The target is a bacterial purine nucleoside phosphoramidase.

Target sequence: MGCLFCNIISGEIPSDKVYEDDSIYVFKDIDPQAPVHLLIIPKLHISSLDEVGEEHKELLSHILLKVKDFAEEFNLEKGYRLVVNTKEDGGQSVAHLHFHLLGGRSMQWPPG

Starting nanobody, numbered sequentially along the chain: EVKLVESGGGLVQPGGSLRLSCAASGRISSKAVYGWYRQTPGKQRDLVAGIFSSGSTNYGDSVKGRFTISRDNTKNTVYLQMNSLKPEDTAVYYCAAFDYEPYGYEVTDYWGQGTQVTVSS

Modelled complex:
């Protein structure tokens, strides 16, 4: 079966794609937890945030800078939340680094 | 057991139309994603079209504007309307369902037997 997100990037599993470029793939979560719920993932398979290194600086910067573009595209002017779940205690369900962009409602505190 | 059965394939002239049907039976999550794929001998299967539980759709570049995927949830059936067919569309077309596990990072995929579409003058 391999990595679910790698299979989505390759097109083996369909996704509701929002954006794609040479380094990242963005699609709507199939089980959204907010009116806007995007998954932003690197095309390079990195298992978690704990596995990033100096060589990923440009990739991580690109992802964070693109978040503003997606927030504008999806009309999130009242705010949004970006979440990176890392490993078991962080609630990571897929072993491929992914960023949740959540918006379109008031986000609650505490987060967990 | 989940089963997918395709129908509607056949021989058609360039510029013609066909409608493929995929009847799903068995228990599949309401959040499952369905897709149509095609394969020519010696090549990997290509995603043709996908349809999500939201009703959103996704298409391969070569069929965008010509093919339409749709579903009838009351009949558990997914359709592929293929218009303006070209010889390059000749392939075996497969229906697939991707059913997500509630607690896991895994998806269970189900595939039909395939139906041949031949576009030939």
């Amino acid at each position: 079966m391999g990595c679910l997100f790698c299979n989505i990037i390759s097109g083996e599993i369909p996704s509701d794609k929002v954006y794609e470029d040479d380094s990242i793939y963005v699609f709507k979560d199939i089980d959204p937890q907010a009116p806007v719920h995007l998954l932003i993932i690197p095309k390079l398979h990195i298992s978690s945030l704990d596995e990033v290194g100096e060589e990923h600086k440009e990739l991580l910067s690109h992802i964070l800078l693109k978040v503003k573009d997606f927030a504008e595209e999806f009309n999130l002017e009242k705010g949004y939340r970006l979440v990176v779940n890392t490993k078991e205690d962080g609630g990571q369900s897929v072993a491929h680094l992914h960023f949740h962009l959540l918006g379109g409602r008031s986000m609650q505190w505490p987060p967990g | 057991e989940v089963k997918l059965v395709e129908s509607g394939g056949g021989l058609v002239q360039p510029g013609g139309s066909l409608r493929l049907s995929c009847a799903a039976s068995g228990r599949i999550s309401s959040k499952a994603v369905y897709g149509w794929y095609r394969q020519t001998p010696g090549k990997q299967r290509d995603l043709v079209a996908g349809i999500f539980s939201s009703g959103s759709t996704n298409y391969g570049d070569s069929v965008k504007g010509r093919f339409t995927i749709s579903r009838d949830n009351t009949k558990n059936t997914v359709y592929l309307q293929m218009n303006s067919l070209k010889p390059e569309d000749t392939a075996v077309y497969y229906c697939a369902a991707f059913d997500y596990e509630p607690y896991g990072y895994e998806v269970t995929d189900y595939w039909g037997q395939g139906t041949q579409v031949t576009v030939s003058s």

All structures and effects on binding described here were computed, and none was measured in a laboratory.

The first step, F98W in the binder's CDR3, was predicted to strengthen binding. Tryptophan lay against target I13 and P14, as phenylalanine had, and its larger ring may have covered these nonpolar residues more fully. Binder Y37 gained a hydrogen bond to the backbone of target G11 and a contact with P14, while binder L47 and V107 eased away from target P14 and L4, respectively. This variant became the baseline.

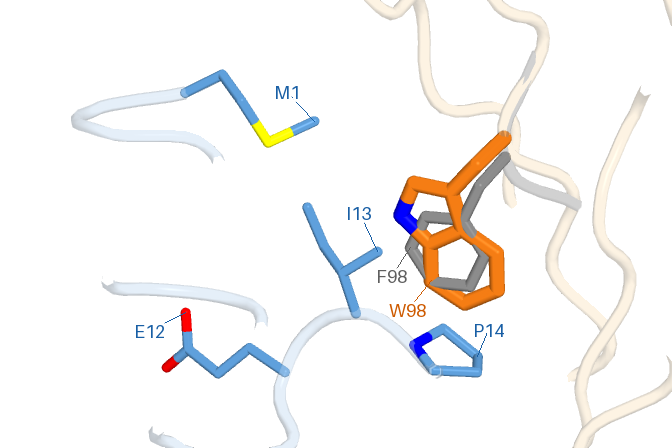
F98W beside target M1, E12, I13 and P14, with the old side chain in gray, the new one in orange and target residues in blue. These views use one predicted model apiece and draw its polar contacts as dashes; the discussion ignores those that don't recur across predictions.

Pairing F52D in CDR2 with Y105S in CDR3 was predicted to be very harmful. F52 had rested on target P14, S15 and D16, and Y105 on target S93 and V94. The variant could not be placed reliably, so its contacts were unknown. Removing two aromatic rings and bringing a negative charge toward target D16 were both plausible costs.

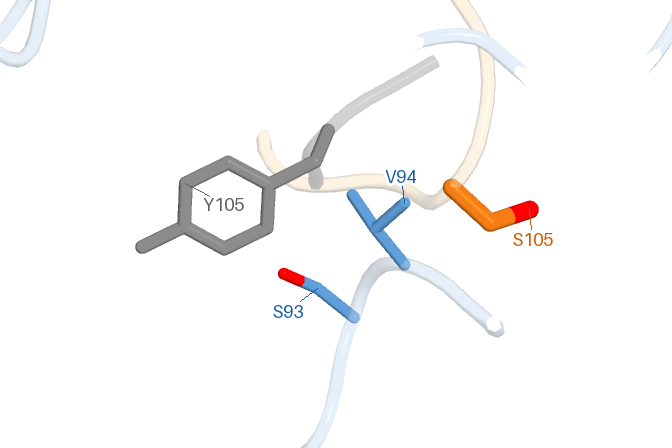
Y105S near target S93 and V94, with the variant overlaid on the earlier design's pose.

V107L/D109Y, both in CDR3, was computed to be highly unfavorable. V107 had only grazed target L4, and D109 had no consistent partner, yet the variant had no dependable binding position. Such sparse contacts did not explain so large a loss.

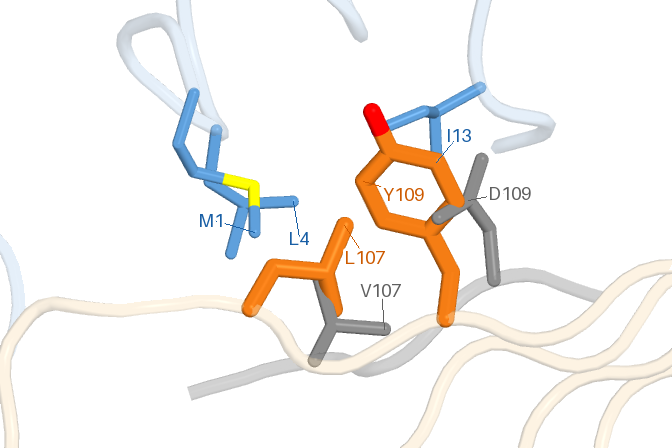
V107L/D109Y with target M1, L4 and I13.

Another CDR3 pair, Y100N/Y105W, was predicted to weaken binding greatly. Y100 had covered the hydrophobic target residues L4 and I30, a task for which small, polar asparagine is poorly suited. Tryptophan may also have been too bulky beside target S93 and V94. The modelled complex was too uncertain to check either idea.

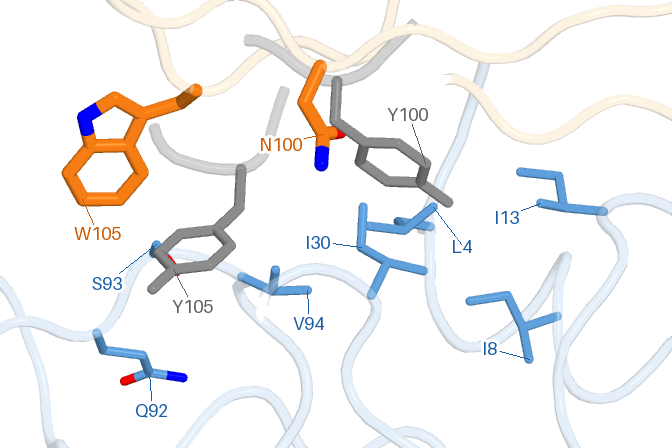
Y100N/Y105W overlaid on the earlier design's pose, near target L4, I8, I13, I30, S93 and V94.

The next step combined S56I in CDR2 with D109M in CDR3 and was predicted to be very harmful. S56 had hydrogen-bonded to target D16, which an isoleucine side chain cannot do, and no reliable arrangement emerged for the variant. D109 had no regular target contact, but its replacement by an uncharged residue had now featured in two large losses, so it may have helped to shape the loop.

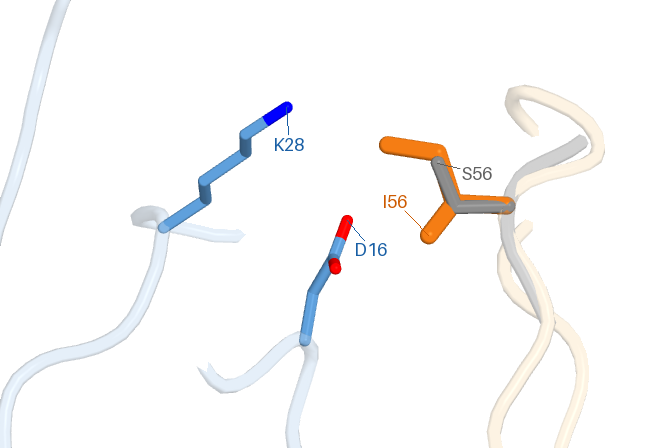
S56I near target D16 and K28, with the variant superimposed on the earlier design's pose.

F52M/N58Q, in CDR2, was computed to be favorable. Methionine kept the contacts with target P14, S15 and D16, and glutamine kept the hydrogen bond to the backbone of target S15. Around them, binder L47 settled against target G11 and P14, and binder S56 against target D16. Binder Y37 lost its bond to target G11, and both Y37 and W98 lost their packing against target P14. The more flexible side chains may have let CDR2 sit more closely, although neither swap could be credited alone. Both were carried into the baseline.

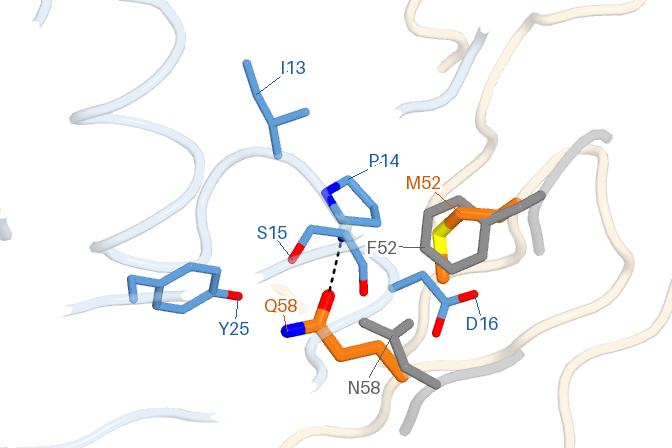
F52M/N58Q with target I13, P14, S15, D16 and Y25.

In CDR3, Y103G/G104T was predicted to be helpful. Neither old residue had held a steady contact with the target. Afterwards G103 merely brushed target D31, and T104 still had no partner. The gains appeared elsewhere, as binder W98 returned to target P14 and binder Y105 reached target L39. Glycine allows backbone angles that other residues resist, so shifting it by one position may have helped the loop present those rings. The baseline took on both swaps.

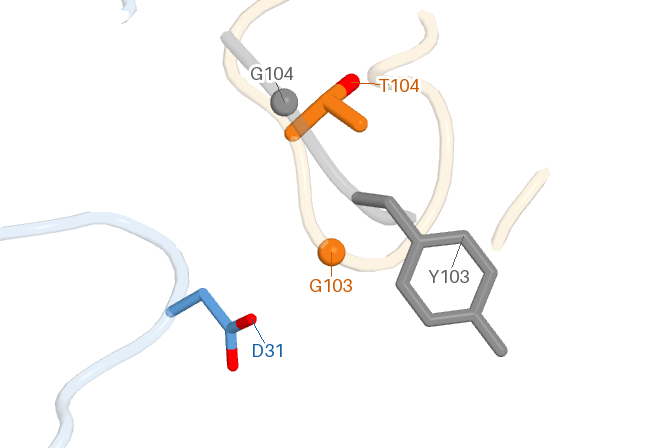
Y103G/G104T with target D31.

M52F/Q58R, in CDR2, was predicted to weaken binding sharply. Phenylalanine met the same target residues as methionine, but binder S56 no longer packed against target D16. Where Q58 had bonded to the backbone of target S15, arginine formed hydrogen bonds to target S15 and Y25. It also brought a positive charge close to target K17, and that repulsion may have outweighed the added bond.

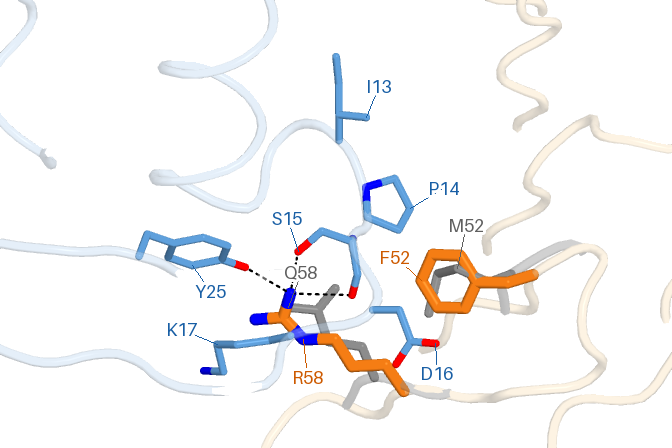
M52F/Q58R with target P14, S15, D16, K17 and Y25.

The single swap M52K was computed to be strongly unfavorable. Lysine might have been expected to pair with target D16, but it formed no salt bridge and lost methionine's contact there. It stayed on target P14 and S15 and bonded to the S15 backbone. Binder S56 also lost its packing against target D16, and binder W98 left target E12 and P14. New contacts from binder Q58, G103 and Y105 to target P14, D31 and H100, respectively, did not compensate. A likely reading was that a charged group fitted poorly at this packing position and disturbed the wider interface.

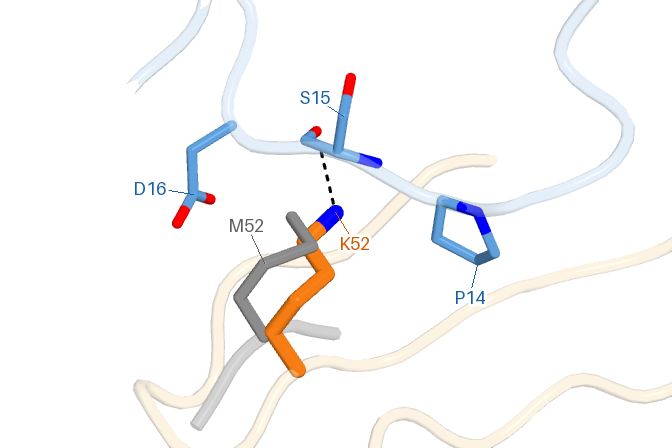
M52K with target P14, S15 and D16.

Y105N, alone in CDR3, was predicted to be harmful. In the baseline, the tyrosine hydrogen-bonded to target D29 and lay against D29, L39 and V94. Asparagine kept only V94 and made a hydrogen bond to target S93 instead. This isolated swap suggested that a short polar side chain could not replace the reach and surface of the tyrosine ring.

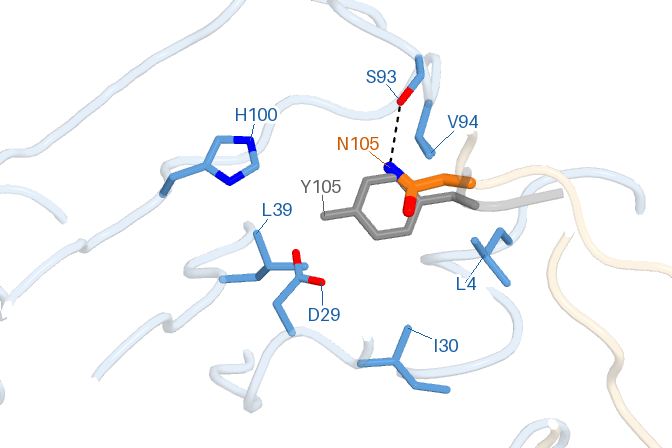
Y105N with target D29, L39, S93, V94 and neighboring residues.

Combining K31R in CDR1 with M52W in CDR2 was predicted to weaken binding greatly. Arginine preserved the salt bridge from binder K31 to target D31, and tryptophan still touched target P14, S15 and D16. However, packing was lost between binder S56 and target D16, and between binder W98 and target E12. The bulky ring may have held its neighbors away from the surface, though a cost from arginine could not be excluded.

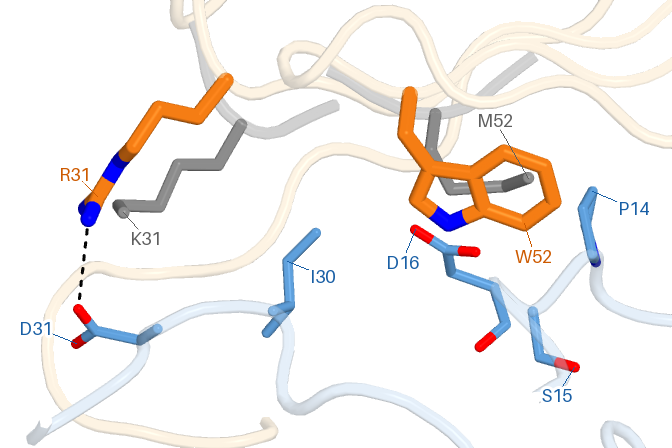
K31R/M52W with target P14, S15, D16, I30 and D31.

At the same positions, K31N/M52Y was computed to be highly unfavorable. Asparagine gave up the salt bridge to target D31 and only skimmed target I30. Tyrosine retained methionine's partners and added hydrogen bonds to the backbone of target S15 and D16, but binder S56 and W98 lost the same packing as in the previous step. The extra bonds apparently could not repay the missing charge pair and the altered fit.

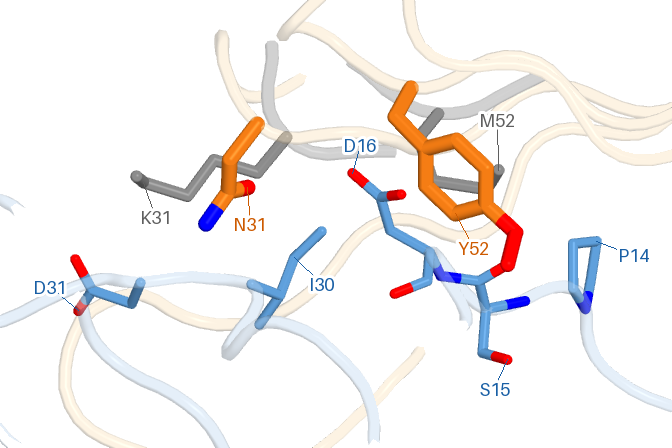
K31N/M52Y with target P14, S15, D16, I30 and D31.

W98I/Y105I, in CDR3, was predicted to be very harmful. By this point W98 spanned target M1, E12, I13 and P14, whereas isoleucine reached only I13. I105 lost the tyrosine's hold on target D29 and L39 and made just glancing contact with target S93, V94 and A95. The loop found other partners, with binder P102 against target D29 and I30 and the backbone of binder G103 bonded to target S93. These seemed a poor exchange for two broad aromatic surfaces.

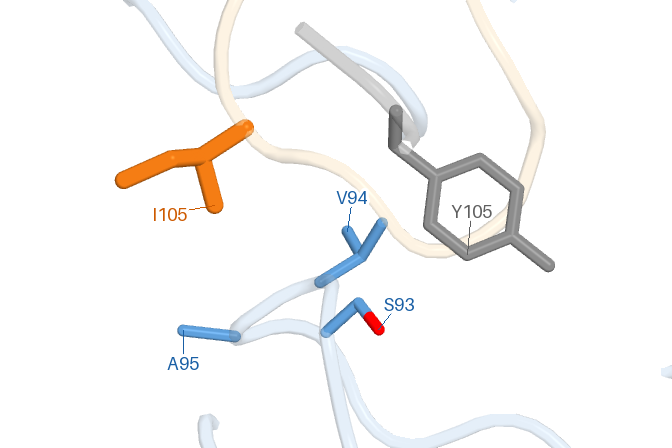
Y105I near target S93, V94 and A95, with the old binder overlaid on the new pose.

The CDR3 pair W98F/G103P was predicted to weaken binding severely. Phenylalanine held target I13 and P14 but fell short of M1 and E12. Proline lightly touched target S93, where glycine had brushed target D31. Binder Y105 lost target D29 and L39, including its hydrogen bond, and moved onto S93, while binder V107 gained target L4. Proline's rigid backbone may have redirected the loop and displaced the tyrosine.

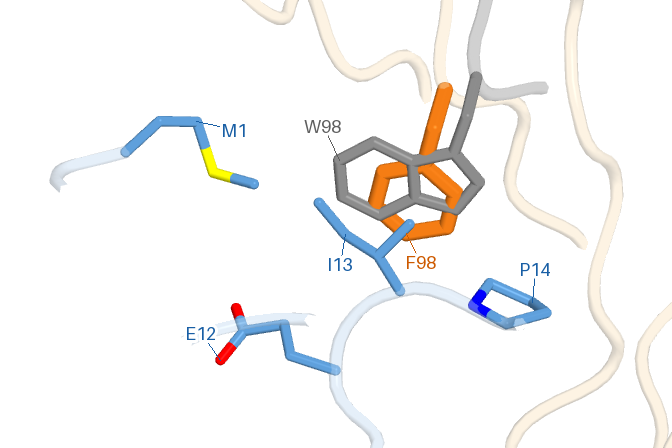
W98F with target M1, E12, I13 and P14.

M52F/W98F, which restored both starting phenylalanines, was computed to be unfavorable. F52 kept methionine's partners, but binder S56 again lost its packing against target D16, and F98 lacked tryptophan's contacts with target M1 and E12. The result agreed with the earlier steps at these positions without dividing the cost between them.

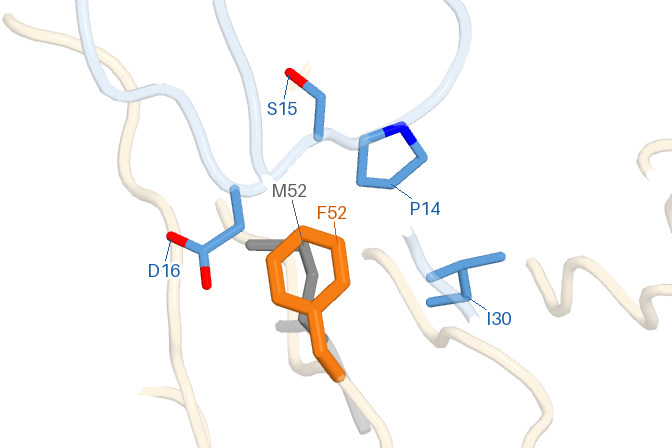
M52F with target P14, S15, D16 and I30.

W98F/D109E, in CDR3, was predicted to be harmful. The smaller ring once more covered only target I13 and P14. Glutamate kept the negative charge at binder position 109 and traded a faint contact with target M1 for one with I13, while binder Y37 gained packing against target E12. Loss of the tryptophan seemed the likelier cause, since the first step had isolated a preference for it.

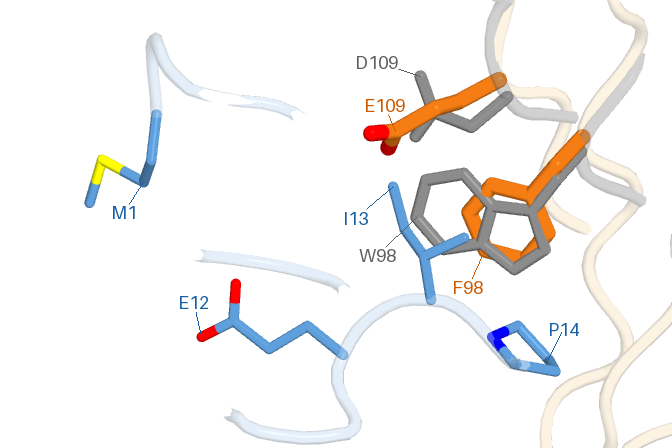
W98F/D109E with target M1, E12, I13 and P14.

On its own, M52D in CDR2 was predicted to weaken binding. Aspartate lost methionine's packing along target P14, S15 and D16 and placed a negative charge near D16. Binder Y37 gained a contact with target E12, but the lost surface and the repulsion probably mattered more. Both charges had now been disfavored at position 52, although the contacts did not clearly explain why lysine cost more.

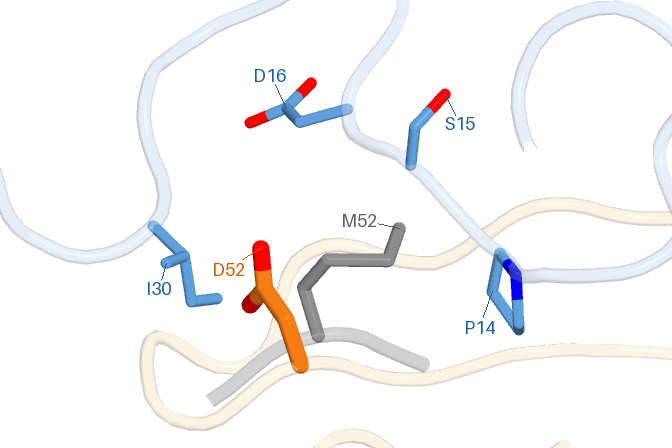
M52D with target P14, S15, D16 and I30.

The best design overall carried F52M/N58Q/F98W/Y103G/G104T. It was predicted to bind far better than the starting nanobody, and its interface was modelled with confidence.

Final sequence: EVKLVESGGGLVQPGGSLRLSCAASGRISSKAVYGWYRQTPGKQRDLVAGIMSSGSTQYGDSVKGRFTISRDNTKNTVYLQMNSLKPEDTAVYYCAAWDYEPGTYEVTDYWGQGTQVTVSS

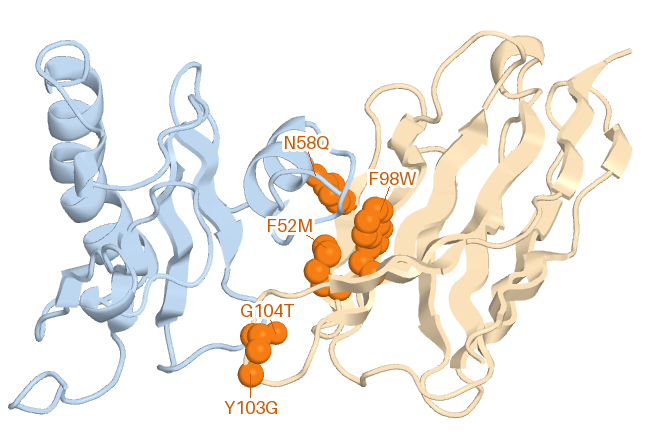
The whole final complex, with the target in pale blue, the binder in pale orange and side chains that differ from the start as orange spheres.

Taken together, the predictions favored a binder that covered the target loop from G11 to D16 with well-fitted, uncharged side chains. Tryptophan at binder position 98 supplied a broad ring over target M1, E12, I13 and P14, and flexible methionine at 52 followed target P14 to D16. Binder S56 hydrogen-bonded to target D16, while binder Q58 and Y37 bonded to the loop's backbone and binder V33 and L47 added nonpolar packing. Beyond that loop, the favored design had lysine at 31 opposite target D31, tyrosine at 100 over target L4 and I30, and tyrosine at 105 reaching target D29, L39 and V94, apparently aided by G103 and T104 in its own loop. Single swaps supported the choices at 52, 98 and 105, while the rest relied on paired swaps or modelled contacts.

The predictions disfavored either charge at binder position 52 and smaller side chains at 98 or 105. With less certainty, because the swaps came in pairs, they also argued against aromatic rings at 52, arginine at 58 near target K17, proline at 103, and giving up the binder's K31 salt bridge, S56 hydroxyl, Y100 ring or D109 charge. An added hydrogen bond did not rescue variants that had sacrificed packing to gain it.